Biochemist: Which surface of the bacterial flagellar protein FlgN does this minibinder cover?

Structural biologist: A mostly helical one, with exposed hydrophobic side chains bordered by charged ones. Every structure and binding change here is computed, not measured.

Biochemist: The target sequence is: MISEKLLDALNGLENSYQKLIELASLKKEAILINNYDELVKITGLEQKCANDIAAAEKERARTVQTFLKEKGLPADTGLNTLIKGGYVAGDNAAAIAAVRQRLIGLTGELKKKNDENNRLIASSREVIEKSLEFVKGKIGALNSKSPLAGTGAYSNIKKTGPKSAQPRPENLDSSLLDFIV

The starting binder is: ESLEEEAEKARKVYEEAKKILDEVIKIGDKELIREYIAHRKAIGPNNATLKEFIEILEEKLKKN

This is the structural model for those sequences.
């Protein structure tokens, strides 16, 4: 039945988003205590979870699209329309409605936590960068030579290439949100 | 931009900060060390990285 497969998919997505929220909280702790080795580890775990979410969302979307085609419904039919139209009926209807509401909340909470973490990392980086520029200038003055150290070494640490094909934690939810909102 | 990119940028800046701290200690110029401590205290209330570095430098000043 579509309602059982849909509920299983939505529950799996909920569990994965809850894990991302937990990781975001651990990430904040790592930023605040300067544990950059832990920060890198957490970011790797976030990527693994993001991969799981992307695969689960792909399967959820495929399952729903097959159902929409069978019922002659528009391909962009959302979850609320399926619920109100009675296409998700039986014992699982209330559970699906409840997990819809929880997922809407979880995706919003995750965005807020990620936005805060991004601000904290950027602020910490800026403070360190300014301190490095100051100190490099003083070292250069001690050598009685014009400092050469300001030649953009920070921005040259790496060249950021095009976006990877792998899903990113902050960009995961557009397909899911289009369905559940 | 991405969370992974921001974390990697922060890690590289932290590694460069460690290298500069080592250089400041190796130079051993007390006025340079005092200027670094004063600068850090003036600009940053909530950066634990620079707090650790200040503690290291303050110990260095005490030994001489």
């Amino acid at each position: 039945m579509i309602s059982e497969k849909l509920l299983d998919a939505l529950n799996g997505l909920e569990n994965s988003y809850q894990k991302l929220i937990e990781l975001a909280s651990l990430k904040k702790e790592a930023i605040l205590i300067n544990n950059y080795d832990e920060l890198v580890k957490i970011t790797g775990l976030e990527q693994k979870c993001a991969n799981d979410i992307a695969a689960a969302e792909k399967e959820r979307a495929r399952t729903v699209q097959t159902f929409l085609k069978e019922k002659g419904l528009p391909a962009d039919t959302g979850l609320n329309t399926l619920i109100k139209g009675g296409y998700v009926a039986g014992d699982n209807a209330a559970a699906i409605a409840a997990v819809r509401q929880r997922l809407i909340g979880l995706t919003g909470e995750l965005k807020k936590k990620n936005d805060e973490n991004n601000r904290l990392i950027a602020s910490s980086r800026e403070v360190i960068e300014k301190s490095l520029e100051f100190v490099k200038g003083k070292i250069g003055a001690l050598n009685s030579k014009s400092p050469l150290a300001g030649t953009g070494a920070y921005s040259n640490i790496k060249k950021t290439g095009p976006k990877s094909a792998q899903p990113r934690p902050e960009n995961l939810d557009s397909s899911l949100l289009d369905f559940i909102v | 931009e991405s969370l992974e990119e921001e974390a990697e940028k922060a890690r590289k800046v932290y590694e460069e900060a460690k290298k500069i701290l080592d250089e400041v200690i190796k130079i051993g110029d007390k006025e340079l060390i005092r200027e670094y401590i004063a600068h850090r205290k003036a600009i940053g209330p909530n950066n634990a990285t620079l707090k650790e570095f200040i503690e290291i430098l303050e110990e260095k000043l005490k030994k001489n």

For the first round, is the V24W variant predicted to hold onto the target as well as before?

Structural biologist: No, far less well. The binder's Val24, in helix 1, only grazes target Val135 and Ile139. With tryptophan, the prediction finds no reliable bound arrangement, perhaps because the ring is too bulky. Valine stays.

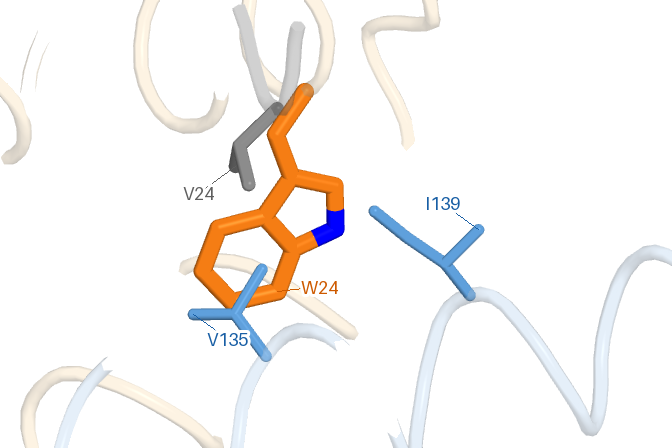
V24W near target Val135 and Ile139, with the old side chain gray, the new one orange and target residues blue. In every panel, a dashed line is a polar contact in that particular model; a bond that most other predictions lack is treated as absent in the text.

Biochemist: What verdict would you give E16Y?

Structural biologist: Neutral; predicted binding is about flat. The binder's Glu16 lies against target Leu132 and forms a salt bridge with Lys136. Tyrosine trades both for target Ile157, which may compensate. Glutamate remains.

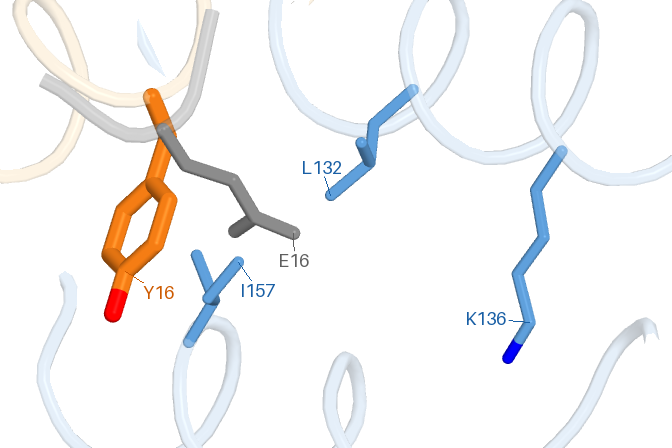
E16Y with target Leu132, Lys136 and Ile157.

Biochemist: Does A7G give the target a stronger partner?

Structural biologist: No, an equivalent one in the model. Binder Ala7 rests on target Leu39, while glycine merely skims Val40 and Thr43. A new backbone hydrogen bond between binder Leu3 and target Gln47 may offset the lost methyl group. The change is set aside.

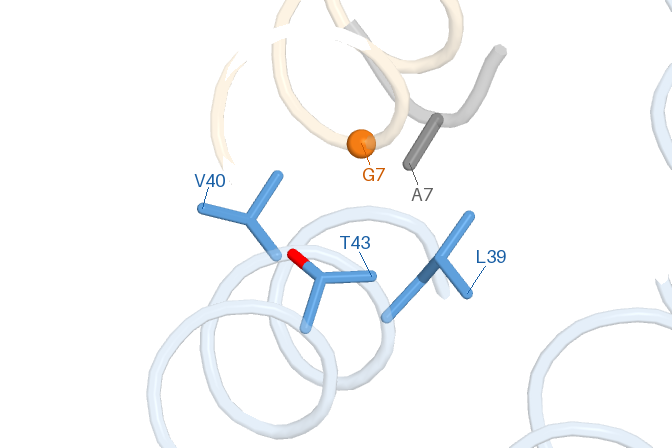
A7G with target Leu39, Val40 and Thr43.

Biochemist: What happens to binding with I20Y?

Structural biologist: It is predicted to improve. Binder Ile20, in helix 1, meets target Leu132, Val135 and Lys136. Tyrosine keeps those and reaches Ile139, so its ring probably covers more of this hydrophobic patch. This becomes the best design so far.

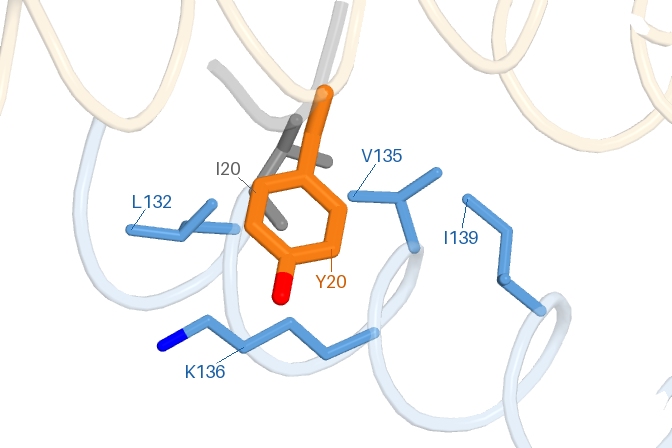
I20Y with target Leu132, Val135, Lys136 and Ile139.

Biochemist: Does E6H reduce binding?

Structural biologist: Yes, the model says it does. Binder Glu6, initially salt-bridged to target Arg125, now only brushes it and Ile121. Histidine settles against Ile121 but gives up the negative charge. Those contacts don't establish why it does worse, and it is dropped.

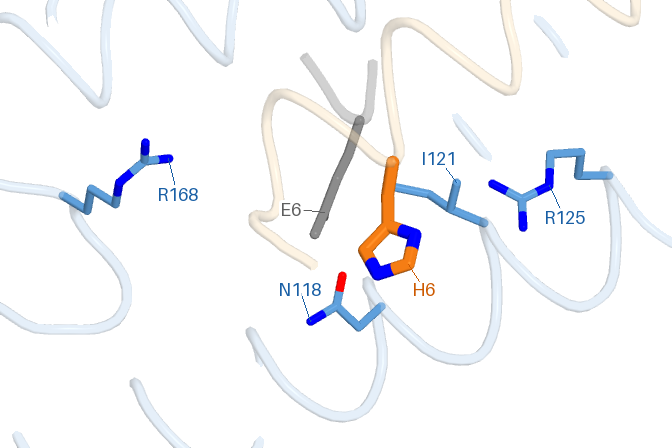
E6H with target Ile121 and Arg125.

Biochemist: Does E35M bring stronger binding than the best design so far?

Structural biologist: No, predicted binding weakens. Binder Glu35, in helix 2, forms a salt bridge with target Lys138. Methionine still touches that lysine but cannot pair with its charge, which likely explains the loss. Glutamate stays.

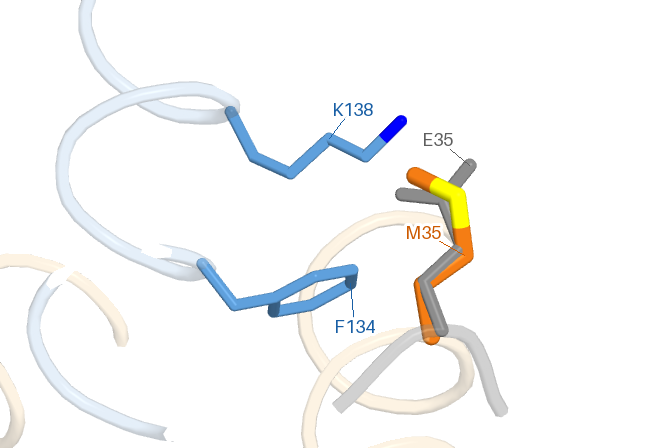
E35M with target Phe134 and Lys138.

Biochemist: Does the E6I variant hold on as well as the best design so far?

Structural biologist: Yes, about as well in the prediction. Like histidine, isoleucine at binder position 6 firms up the contact with target Ile121. It too lacks glutamate's charge, so charge loss alone cannot explain the histidine result. A hydrophobic side chain may simply suit Ile121 better than histidine does. Glu6 is retained.

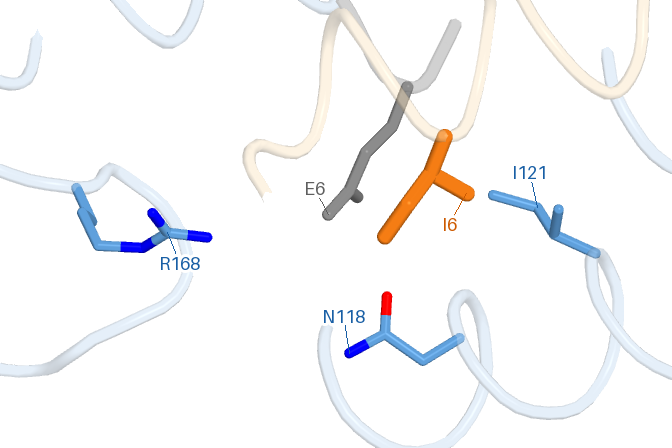
E6I with target Asn118, Ile121 and Arg168.

Biochemist: And your verdict on R11I?

Structural biologist: Neutral, with little computed difference. Binder Arg11 leans on target Tyr36, whereas isoleucine meets Val40 and Thr43. That looks like an even exchange of packing, and it isn't carried forward.

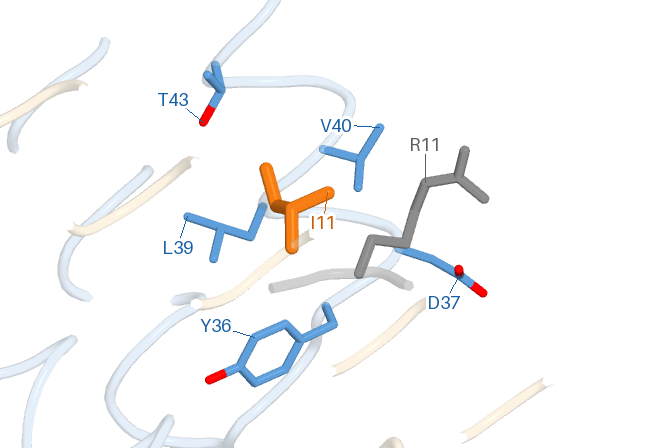
R11I with target Tyr36, Val40 and Thr43.

Biochemist: Would R40M make a stronger partner?

Structural biologist: Yes, a stronger one is predicted. Binder Arg40, in helix 2, touches and hydrogen-bonds to target Ser131. Methionine hardly reaches that serine, while binder Leu50 gains contact with it. The contacts don't clearly explain the gain, though removing a charge beside a largely hydrophobic surface may help. Met40 joins Tyr20 in the best design so far.

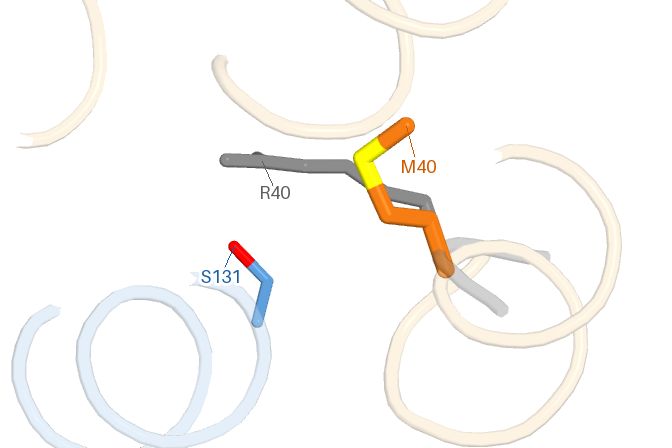
R40M with target Ser131.

Biochemist: What if we go with V13S?

Structural biologist: Predicted binding is roughly unchanged. Binder Val13 nestles among target Arg125, Ile128 and Glu129. Serine replaces that packing with a hydrogen bond to Glu129, apparently a fair trade on this partly polar surface. Valine remains.

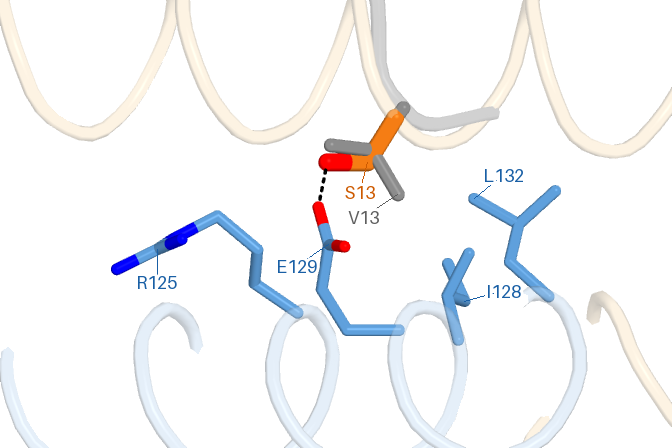
V13S with target Arg125, Ile128 and Glu129.

Biochemist: Does K9W reduce binding?

Structural biologist: No, it holds in the model. Binder Lys9 lies against target Arg125, putting positive charges close together. Tryptophan keeps the contact, removes the like-charge pairing and adds target Lys158. The contacts don't explain why that brings no gain, and the change is left out.

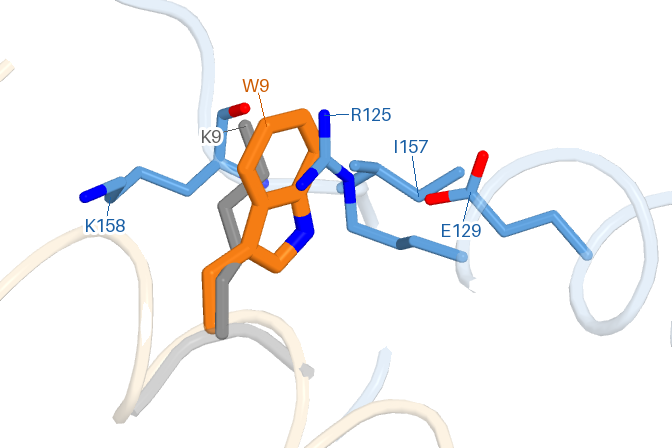
K9W with target Arg125 and Lys158.

Biochemist: Does A7D strengthen binding over the best design so far?

Structural biologist: Yes, stronger binding is predicted. Binder Ala7 sits against target Leu39 and Val40. Aspartate keeps Leu39 and adds a salt bridge to Lys27 and a hydrogen bond to Thr43. These probably outweigh its closeness to the target's negative Glu46. Glycine, which has no side chain to make such bonds, was merely tolerated. Asp7 enters the best design so far.

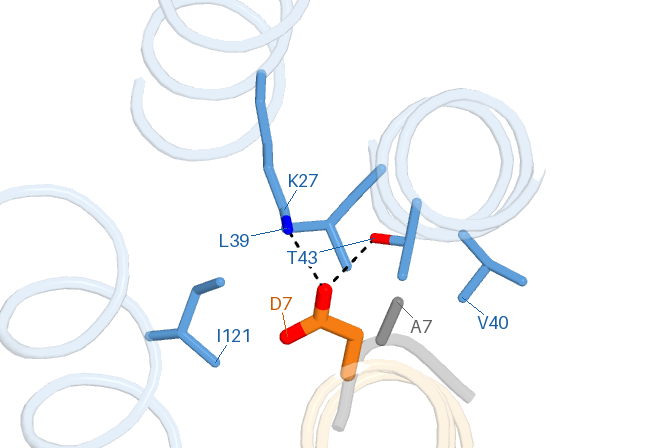
A7D with target Lys27, Leu39, Val40 and Thr43.

Biochemist: Does the R11Q variant hold on as well as that design?

Structural biologist: No, it is expected to hold less well. Binder Arg11 now spans target Tyr36 and Val40. Glutamine keeps only Val40, and binder Ala10 also loses Tyr36. Isoleucine gave up Tyr36 without penalty in an earlier design, so perhaps hydrophobic packing can compensate where a polar amide cannot. Arginine stays.

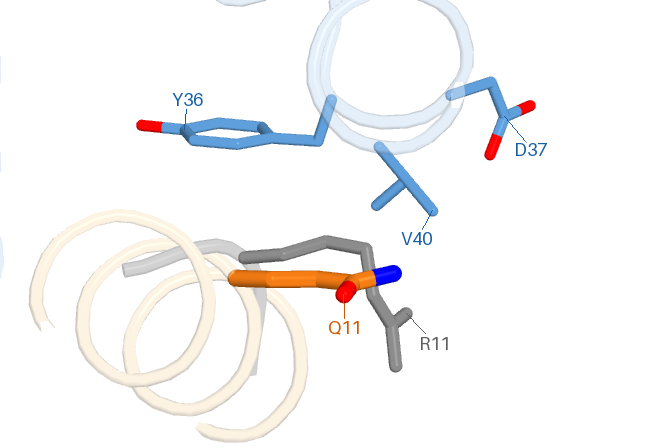
R11Q with target Tyr36, Asp37 and Val40.

Biochemist: How would you judge Y14E?

Structural biologist: Unfavourable; computed binding goes down. Binder Tyr14 rests against target Tyr36. Glutamate still touches it, but a charged carboxylate is probably a poorer neighbour for that ring than another aromatic. Binder Asp7 also loses some packing with target Thr43. Tyrosine is kept.

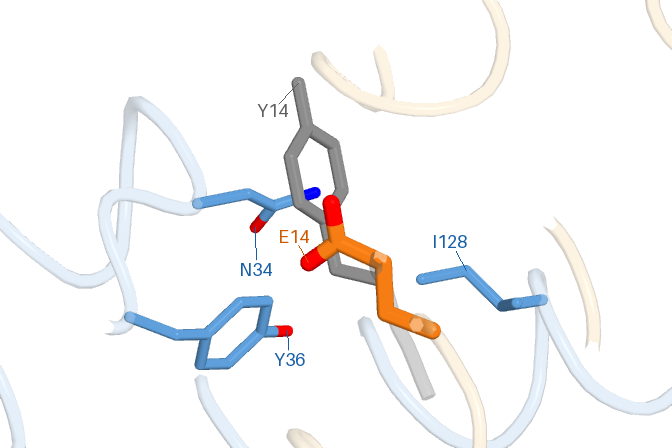
Y14E with target Asn34, Tyr36 and Ile128.

Biochemist: Does L3F give the target a stronger partner?

Structural biologist: No, a comparable one by prediction. Binder Leu3, near the start of helix 1, makes only glancing contacts, including target Lys27 and Thr43. Phenylalanine lies against Pro169 in a target loop, a peripheral contact that seems to add little. Leucine remains.

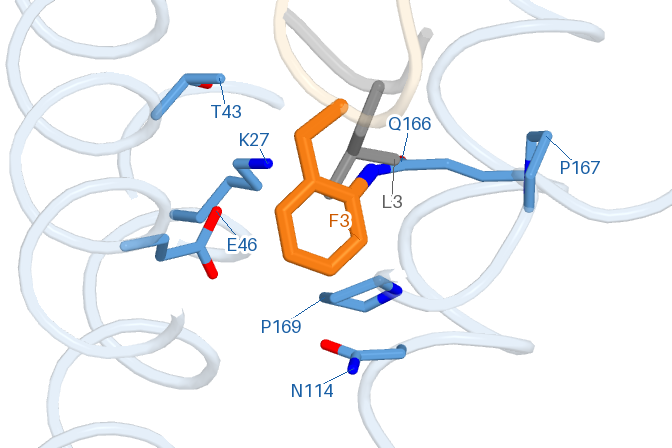
L3F with target Lys27, Thr43 and Pro169.

Biochemist: Which design comes out best overall?

Structural biologist: The one carrying I20Y, R40M and A7D. Its predicted binding is far better than the starting binder's, and its interface is modelled with confidence.

Its sequence is: ESLEEEDEKARKVYEEAKKYLDEVIKIGDKELIREYIAHMKAIGPNNATLKEFIEILEEKLKKN

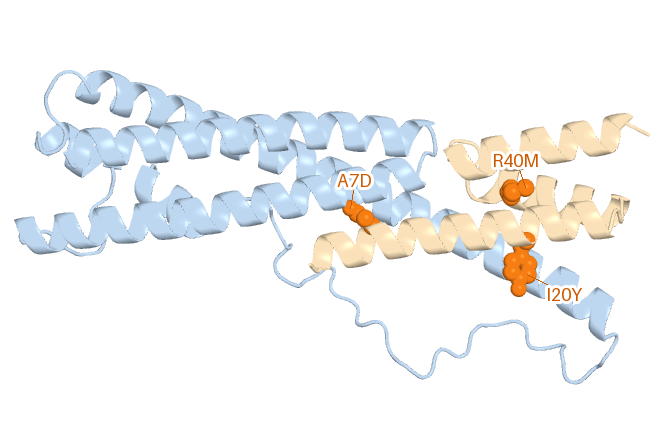
The final complex, with the target pale blue, the binder pale orange and the side chains that differ from the start as orange spheres.

Biochemist: So what does this target want from a binder?

Structural biologist: The predictions favor aromatic packing supported by well-placed charges. On the binder, that means tyrosine at 20 over target Leu132, Val135 and Ile139, and tyrosine at 14 against target Tyr36. They favor binder Asp7 facing target Lys27 and Thr43, and binder Glu35 facing target Lys138. Methionine is preferred to arginine at binder position 40, and Arg11 is worth keeping against target Tyr36 and Val40.

Binder positions 3, 9, 13 and 16 tolerate the replacements tried, without predicted gain. The changes to avoid are histidine at 6, glutamine at 11, glutamate at 14, methionine at 35 and, above all, tryptophan at 24.